Recognition of an HTH araC/xylS-type domain-containing protein by a nanobody

The target was an HTH araC/xylS-type domain-containing protein from unclassified Acidobacteriota: MELLAMDQRIEKITLMIEENLHRELSLAWLAQAVNLSPSRMRHMFKTEVGITPTQYMQRLRMQRAKELLESTFLQVKEVRCRVGVNDDSHFVQEFKRAYGQTPLRYRTCYLEFMSEHEEFESDSHFRI

The starting nanobody, numbered sequentially along its chain, was: QVQLQESGGGLVQPGGSLRLSCAASGSTSSIFIMGWYRQVPGKERELVATIFSGGFTNFADSARGRFTISRGNAKNTVYLQMNNLKPEDTAVYYCWSRVIGSPEPFTWGQGTQVTVSS

In silico complex, binder last:
């Protein structure tokens, strides 16, 4: 059996980050969980995944925020809280860096895109 | 569940170029990471390049400056453009992904052979 598998410590770190996005995570806690120093953990993770655990967490928070903006009607402030970001302006800046638009504008454009692809009829004479 | 299919491998002369493709199918809406590993027989596998849902990219030192990674319009296909290929780039190239919320930790393709013959 020659199936590829990611290092089990990498899998554990990714799961810990994903399960705890709503809170602040220290690199020391992640490293302790896999029996590594923080420096060794960062190096291993960057070698195997391509970015540091801190960068992984930051990018994942933005993706989770994007998904919530697309699939729910939660207010932007509530989305921010759900993904573990405490500062409103920091959240907006990071989201713009990741997706090119503010969270609110992203949602507006997403909903417009979905309407156009559903062939939405604005003329009501067929519906009356 | 995501499935990955690589294509575009083959035989190429030193200094040549090749473009690998990785098509994702299945439940692709929450793909967070896609990327490429390679493995030379008898050696440890190594990361080549990654691309994240936000468009950020990263490259191994061996690939930096010669390779680029990009996504297709629907973001379900990832391309690895390899330029100025060298015999040491000969390997099996594997696409891999991480999908958030998936019970599988990481998903791998079956691999595509790249051979740079002198």
């Amino acid at each position: 059996m020659e199936l590829l598998a990611m290092d089990q410590r990498i899998e554990k770190i990714t799961l810990m980050i994903e399960e705890n996005l709503h809170r602040e995570l220290s690199l020391a806690w992640l490293a302790q969980a896999v029996n590594l120093s923080p420096s060794r953990m960062r190096h291993m993770f960057k070698t195997e995944v391509g970015i540091t655990p801190t960068q992984y967490m930051q990018r994942l928070r933005m993706q989770r925020a994007k998904e919530l903006l697309e699939s729910t009607f939660l207010q932007v402030k509530e989305v921010r809280c759900r993904v573990g970001v405490n500062d409103d302006s920091h959240f907006v800046q990071e989201f713009k860096r990741a997706y090119g638009q503010t969270p609110l504008r992203y949602r507006t454009c997403y909903l417009e895109f979905m309407s156009e692809h559903e062939e939405f009829e604005s003329d009501s004479h067929f519906r009356i | 569940q995501v499935q990955l299919q690589e294509s575009g491998g083959g035989l190429v002369q030193p200094g040549g170029s090749l473009r690998l493709s990785c098509a994702a199918s299945g439940s692709t809406s929450s793909i967070f990471i896609m990327g490429w590993y390679r493995q030379v027989p008898g050696k440890e596998r190594e990361l080549v390049a990654t691309i994240f849902s936000g468009g950020f990219t990263n490259f191994a030192d061996s690939a930096r400056g010669r390779f680029t990674i990009s996504r297709g319009n629907a973001k379900n296909t990832v391309y690895l453009q390899m330029n100025n290929l060298k015999p040491e780039d000969t390997a099996v190239y594997y696409c891999w992904s991480r999908v958030i919320g998936s019970p599988e930790p990481f998903t791998w393709g079956q691999g595509t052979q790249v051979t740079v013959s002198s």

All structures were computer models, and all outcomes were predicted from them rather than measured.

The first mutant, S30->Y with F32->Y in CDR1, ranked far worse than the starting design, which remained the reference. Y30 reached target E67, whereas serine had only grazed target Q63. Y32 kept phenylalanine's contacts with target Y56, R59, L60 and Q63 and hydrogen-bonded to the L60 backbone. However, binder F52, W96 and F106 each lost packing, suggesting that the added bulk disturbed the wider fit.

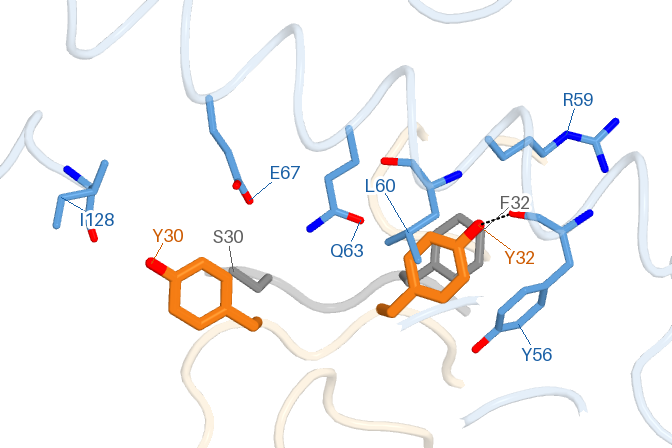
S30->Y and F32->Y near target Y56, R59, L60, Q63 and E67, with old side chains gray, new ones orange and target residues blue. Only one of the repeated predictions is pictured each time, with dashes for its possible hydrogen bonds; the description keeps to bonds found in a majority of the models.

S53->Y in CDR2 with F106->G in CDR3 underperformed severely in silico, and the complex could not be modelled reliably. S53 had hydrogen-bonded to target Q63, while F106 had covered target M6, I10, E11 and T14. Glycine, lacking a side chain, would presumably leave that surface exposed.

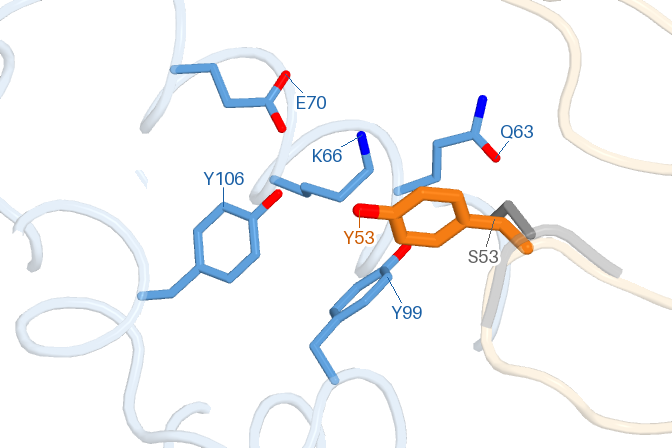
S53->Y, overlaid on the reference pose, near target Q63, K66 and Y99.

Combining F32->M in CDR1 with N58->D in CDR2 was expected to reduce affinity sharply. Its binding geometry was uncertain. Methionine removed the ring lying against target Y56 and L60, and aspartate lacked the donor amide that probably bonded to the target's G50 backbone.

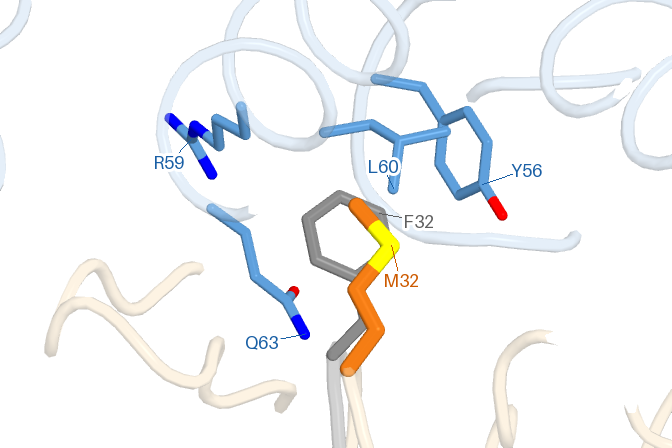
F32->M beside target Y56, R59, L60 and Q63.

I31->H in CDR1 with P105->E in CDR3 ranked far worse and gave no dependable pose. I31 had scarcely met target Q63, but P105 had rested against target E11, where a second glutamate might be repelled.

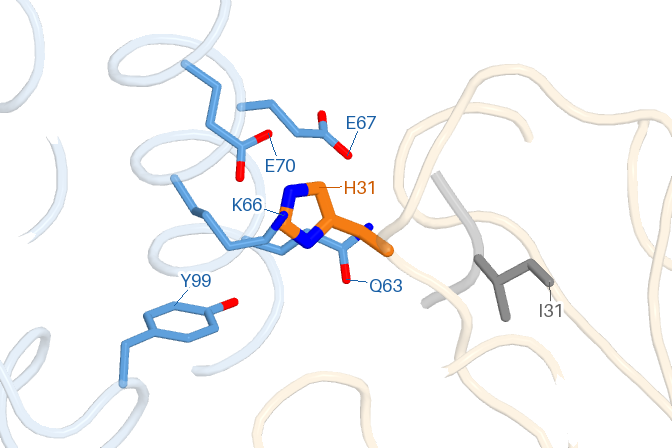
I31->H, overlaid on the reference pose, near target Q63, K66 and E67.

N58->W in CDR2 with F106->R in CDR3 fell far below the reference and could not be placed with confidence. Tryptophan may have crowded target G50, and charged arginine seemed ill suited to the nonpolar target residues M6 and I10.

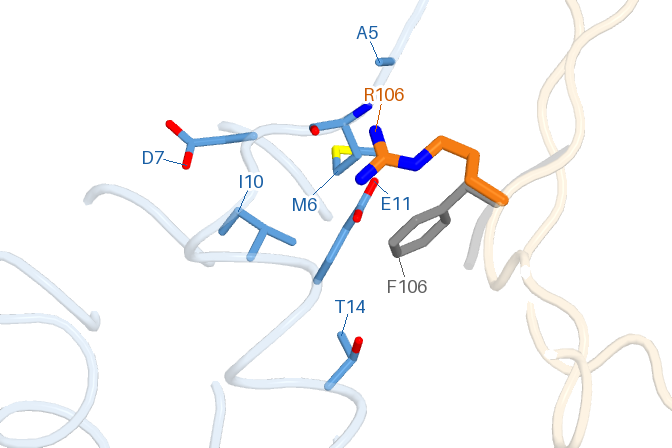
F106->R, overlaid on the reference pose, near target M6, I10, E11 and T14.

A mutant spanning all three loops, with S29->R, S30->L, F56->R and F106->K, underperformed by a wide margin. Its pose was unresolved. The serines had made only glancing contacts, so the likelier cost lay in replacing the rings of F106 and of F56, which had lain against target R59, R97 and A98. Arginine there also risked charge repulsion.

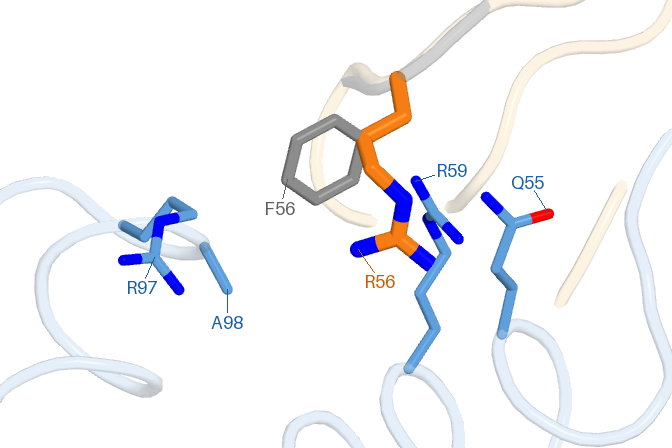
F56->R, overlaid on the reference pose, near target R59, R97 and A98.

F52->L in CDR2 with E104->N in CDR3 ranked better and became the reference. Leucine preserved the packing against target I51 and R59, and binder F56 now reached I51 too, perhaps because its smaller neighbour left room. Neither residue at binder position 104 held a steady contact, although removing a negative charge near the target's acidic first helix may have contributed.

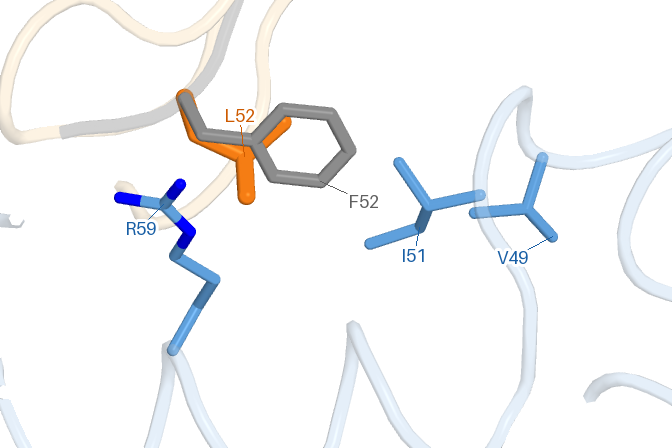
F52->L beside target V49, I51 and R59.

Together, the loop substitutions F32->L, L52->I, N58->R and F106->L were expected to reduce affinity greatly. No reliable complex emerged. The leucines stayed hydrophobic but may have covered less of target Y56, L60, M6 and I10 than the rings had. Altered branching beside target I51, or arginine's bulk at target G50, could also have interfered.

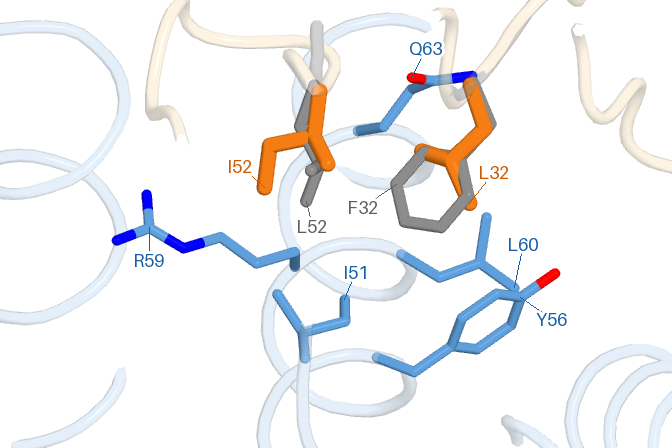
F32->L and L52->I, overlaid on the reference pose, near target I51, Y56, R59 and L60.

With I31->Q in CDR1 and W96->I in CDR3, the nanobody ranked far worse and its placement became uncertain. I31 had only skimmed target Q63, whereas W96 had leaned on target V49, so loss of the broad indole ring was the more plausible cause.

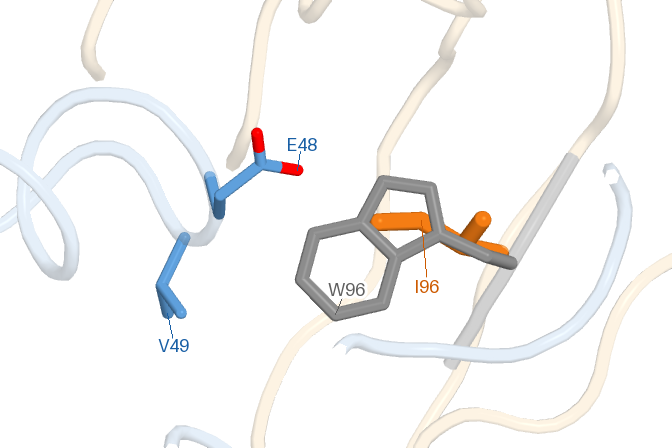
W96->I, overlaid on the reference pose, near target E48 and V49.

F32->V in CDR1, joined by L52->R, F56->D and N58->L in CDR2, underperformed heavily in silico, without a trustworthy pose. Binder F32, L52 and F56 had surrounded target R59 and between them covered target I51, Y56 and L60. Shorter or charged replacements probably dismantled this nonpolar cluster.

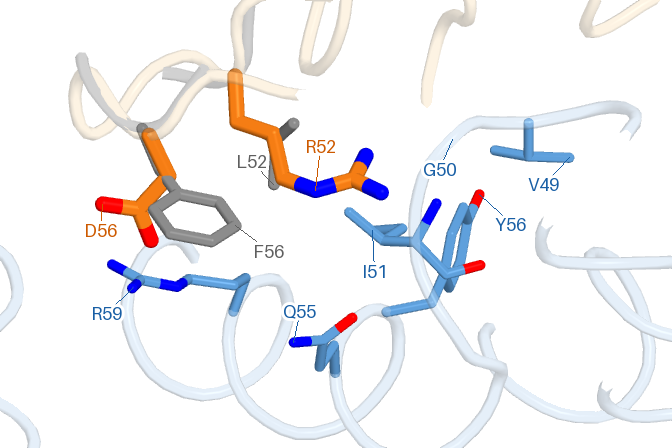
L52->R and F56->D, overlaid on the reference pose, near target I51, Y56 and R59.

S30->G in CDR1 with G54->D in CDR2 was expected to enhance affinity, and both were carried forward. Position 30 still only brushed target Q63. Where G54 had hardly reached target A98 and Y99, aspartate rested against both and formed a salt bridge with target R59, a plausible source of the gain. Binder L47 and T50 also engaged target V49, and binder R98 hydrogen-bonded to target T14.

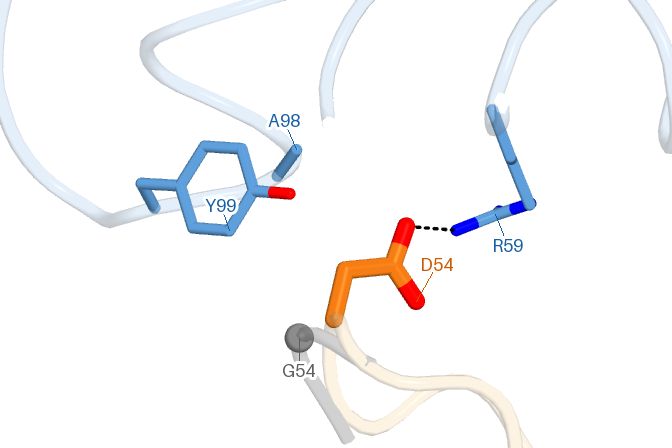
G54->D beside target R59, A98 and Y99.

The CDR3 pair I100->T and S102->R ranked about level with the reference and was not kept. Threonine retained isoleucine's contacts with target E18 and L60. Arginine, unlike serine, reached target L15 and formed a salt bridge with target E19. Contacts lost by binder I33, N58 and R98 may have offset these additions.

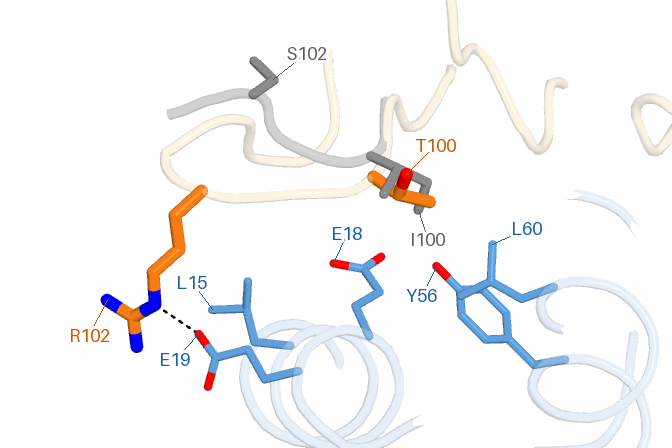
I100->T and S102->R near target L15, E18, E19 and L60.

I31->L in CDR1 with G101->N, S102->R and P105->G in CDR3 outperformed the reference in silico and replaced it. Positions 101 and 105, without steady contacts in the preceding reference, now hydrogen-bonded through their backbones to target E18 and E11, respectively. Glycine offers a backbone NH that proline lacks. Binder R98, P103 and N104 gained contacts with target E11, L15 and Q8, respectively, while L31 and R102 made little or no contact. The benefit may therefore have come from a resettling of CDR3 as a whole.

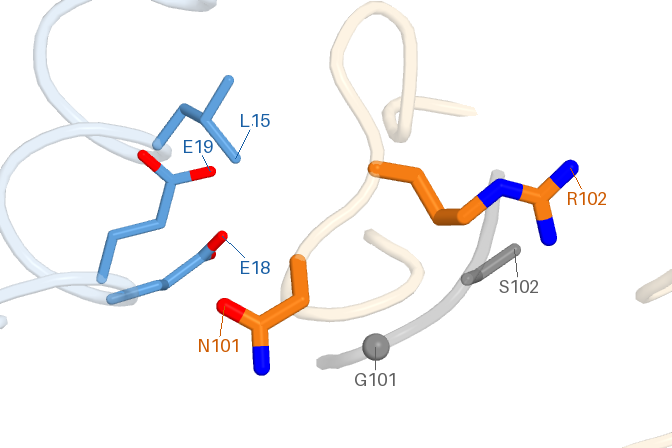
G101->N and S102->R near target L15, E18 and E19.

W96->L with R102->Y, both in CDR3, ranked worse. Leucine met target M6 instead of V49, and tyrosine found no lasting partner. Hydrogen bonds from binder Y37 to target E48 and binder T50 to the target's V49 backbone disappeared, suggesting that tryptophan had helped seat this region.

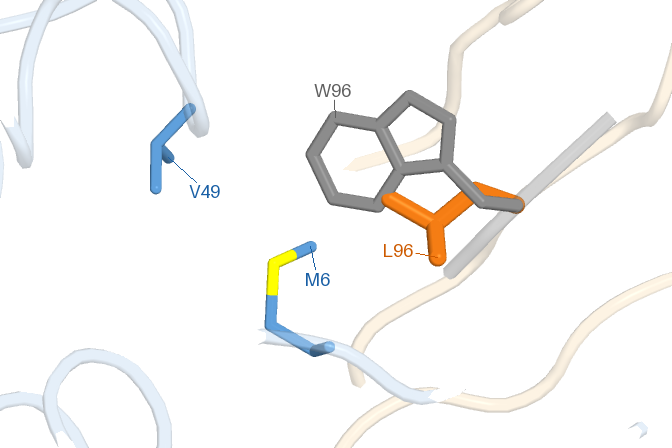
W96->L beside target M6 and V49.

Pairing F32->W in CDR1 with D54->G in CDR2 was expected to reduce affinity. Tryptophan added a hydrogen bond to target Y56 but lost contact with target Q63. Glycine gave up the salt bridge to target R59 and the packing on target Y99. This supported a role for D54, though it was never changed alone.

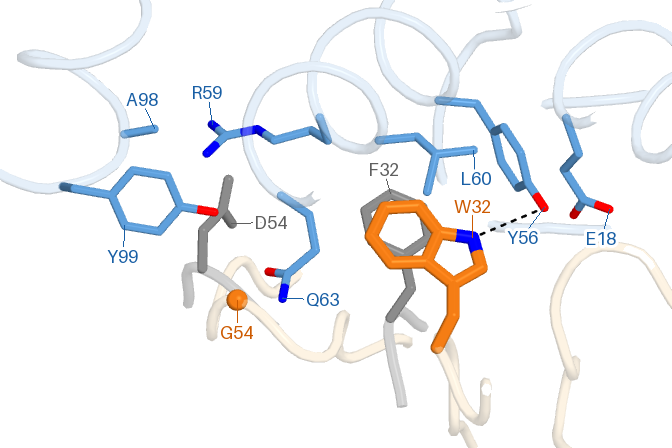
F32->W and D54->G near target Y56, R59, Q63 and Y99.

I33->A in CDR1 with W96->R in CDR3 underperformed the reference. Alanine no longer reached target Y56. Arginine left target V49 for M6 and the E48 backbone, while binder Y37 lost a hydrogen bond to target E48 and binder R98 lost its bonds to target E11 and T14. The new contacts apparently did not compensate.

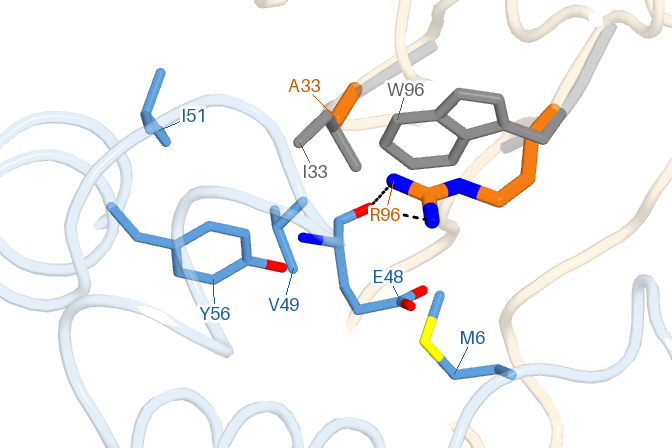
W96->R and I33->A near target M6, E48, V49 and Y56.

I100->T with N101->H in CDR3 left the ranking essentially unchanged, and the reference stood. Both positions kept their contacts with target E18, and histidine added packing there and a hydrogen bond to target E19. The contacts did not explain the absence of a gain.

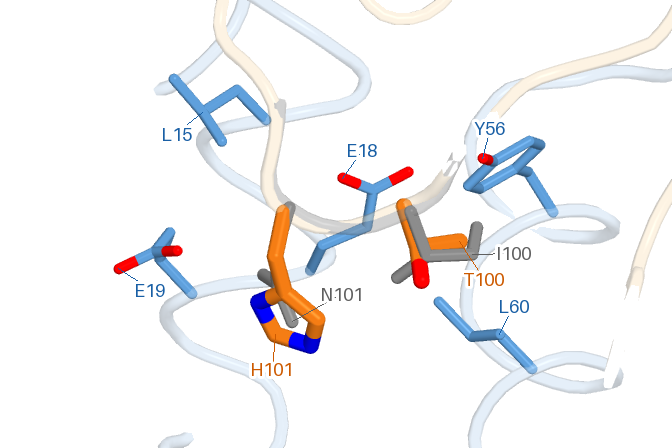
N101->H and I100->T near target E18, E19 and L60.

The best design carried S30->G, I31->L, F52->L, G54->D, G101->N, S102->R, E104->N and P105->G. It ranked far better than the start and had a confidently predicted interface.

Its sequence was: QVQLQESGGGLVQPGGSLRLSCAASGSTSGLFIMGWYRQVPGKERELVATILSDGFTNFADSARGRFTISRGNAKNTVYLQMNNLKPEDTAVYYCWSRVINRPNGFTWGQGTQVTVSS

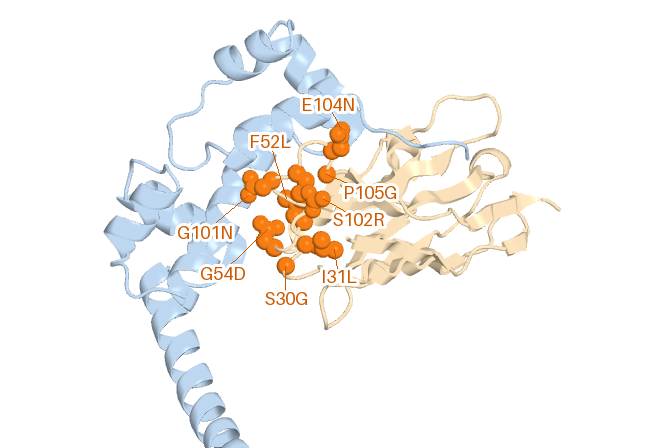
The whole final complex, with the target pale blue, the binder pale orange and side chains that differ from the start as orange spheres.

The predictions favored nonpolar anchors bordered by matching charges, although individual roles remained inferences because no substitution was tested alone. The preferred binder anchors were phenylalanine at 32 against target Y56, R59 and L60, phenylalanine at 106 against target M6 and I10, and tryptophan at 96 against target V49. Leucine at 52 and phenylalanine at 56 shared target I51 and R59.

Around them, the models favored acidic binder D54 opposite target R59, basic binder R98 opposite target E11 and E18, and a CDR3 backbone able to hydrogen-bond to those glutamates. The framework, never varied, supplied Y37 and R45 to target E48, and Y94 and W108 to target L4. Mutants that shrank or charged the anchors, enlarged binder F32 or replaced binder N58 all ranked lower, and those that added bonds to target E19 showed no net predicted benefit.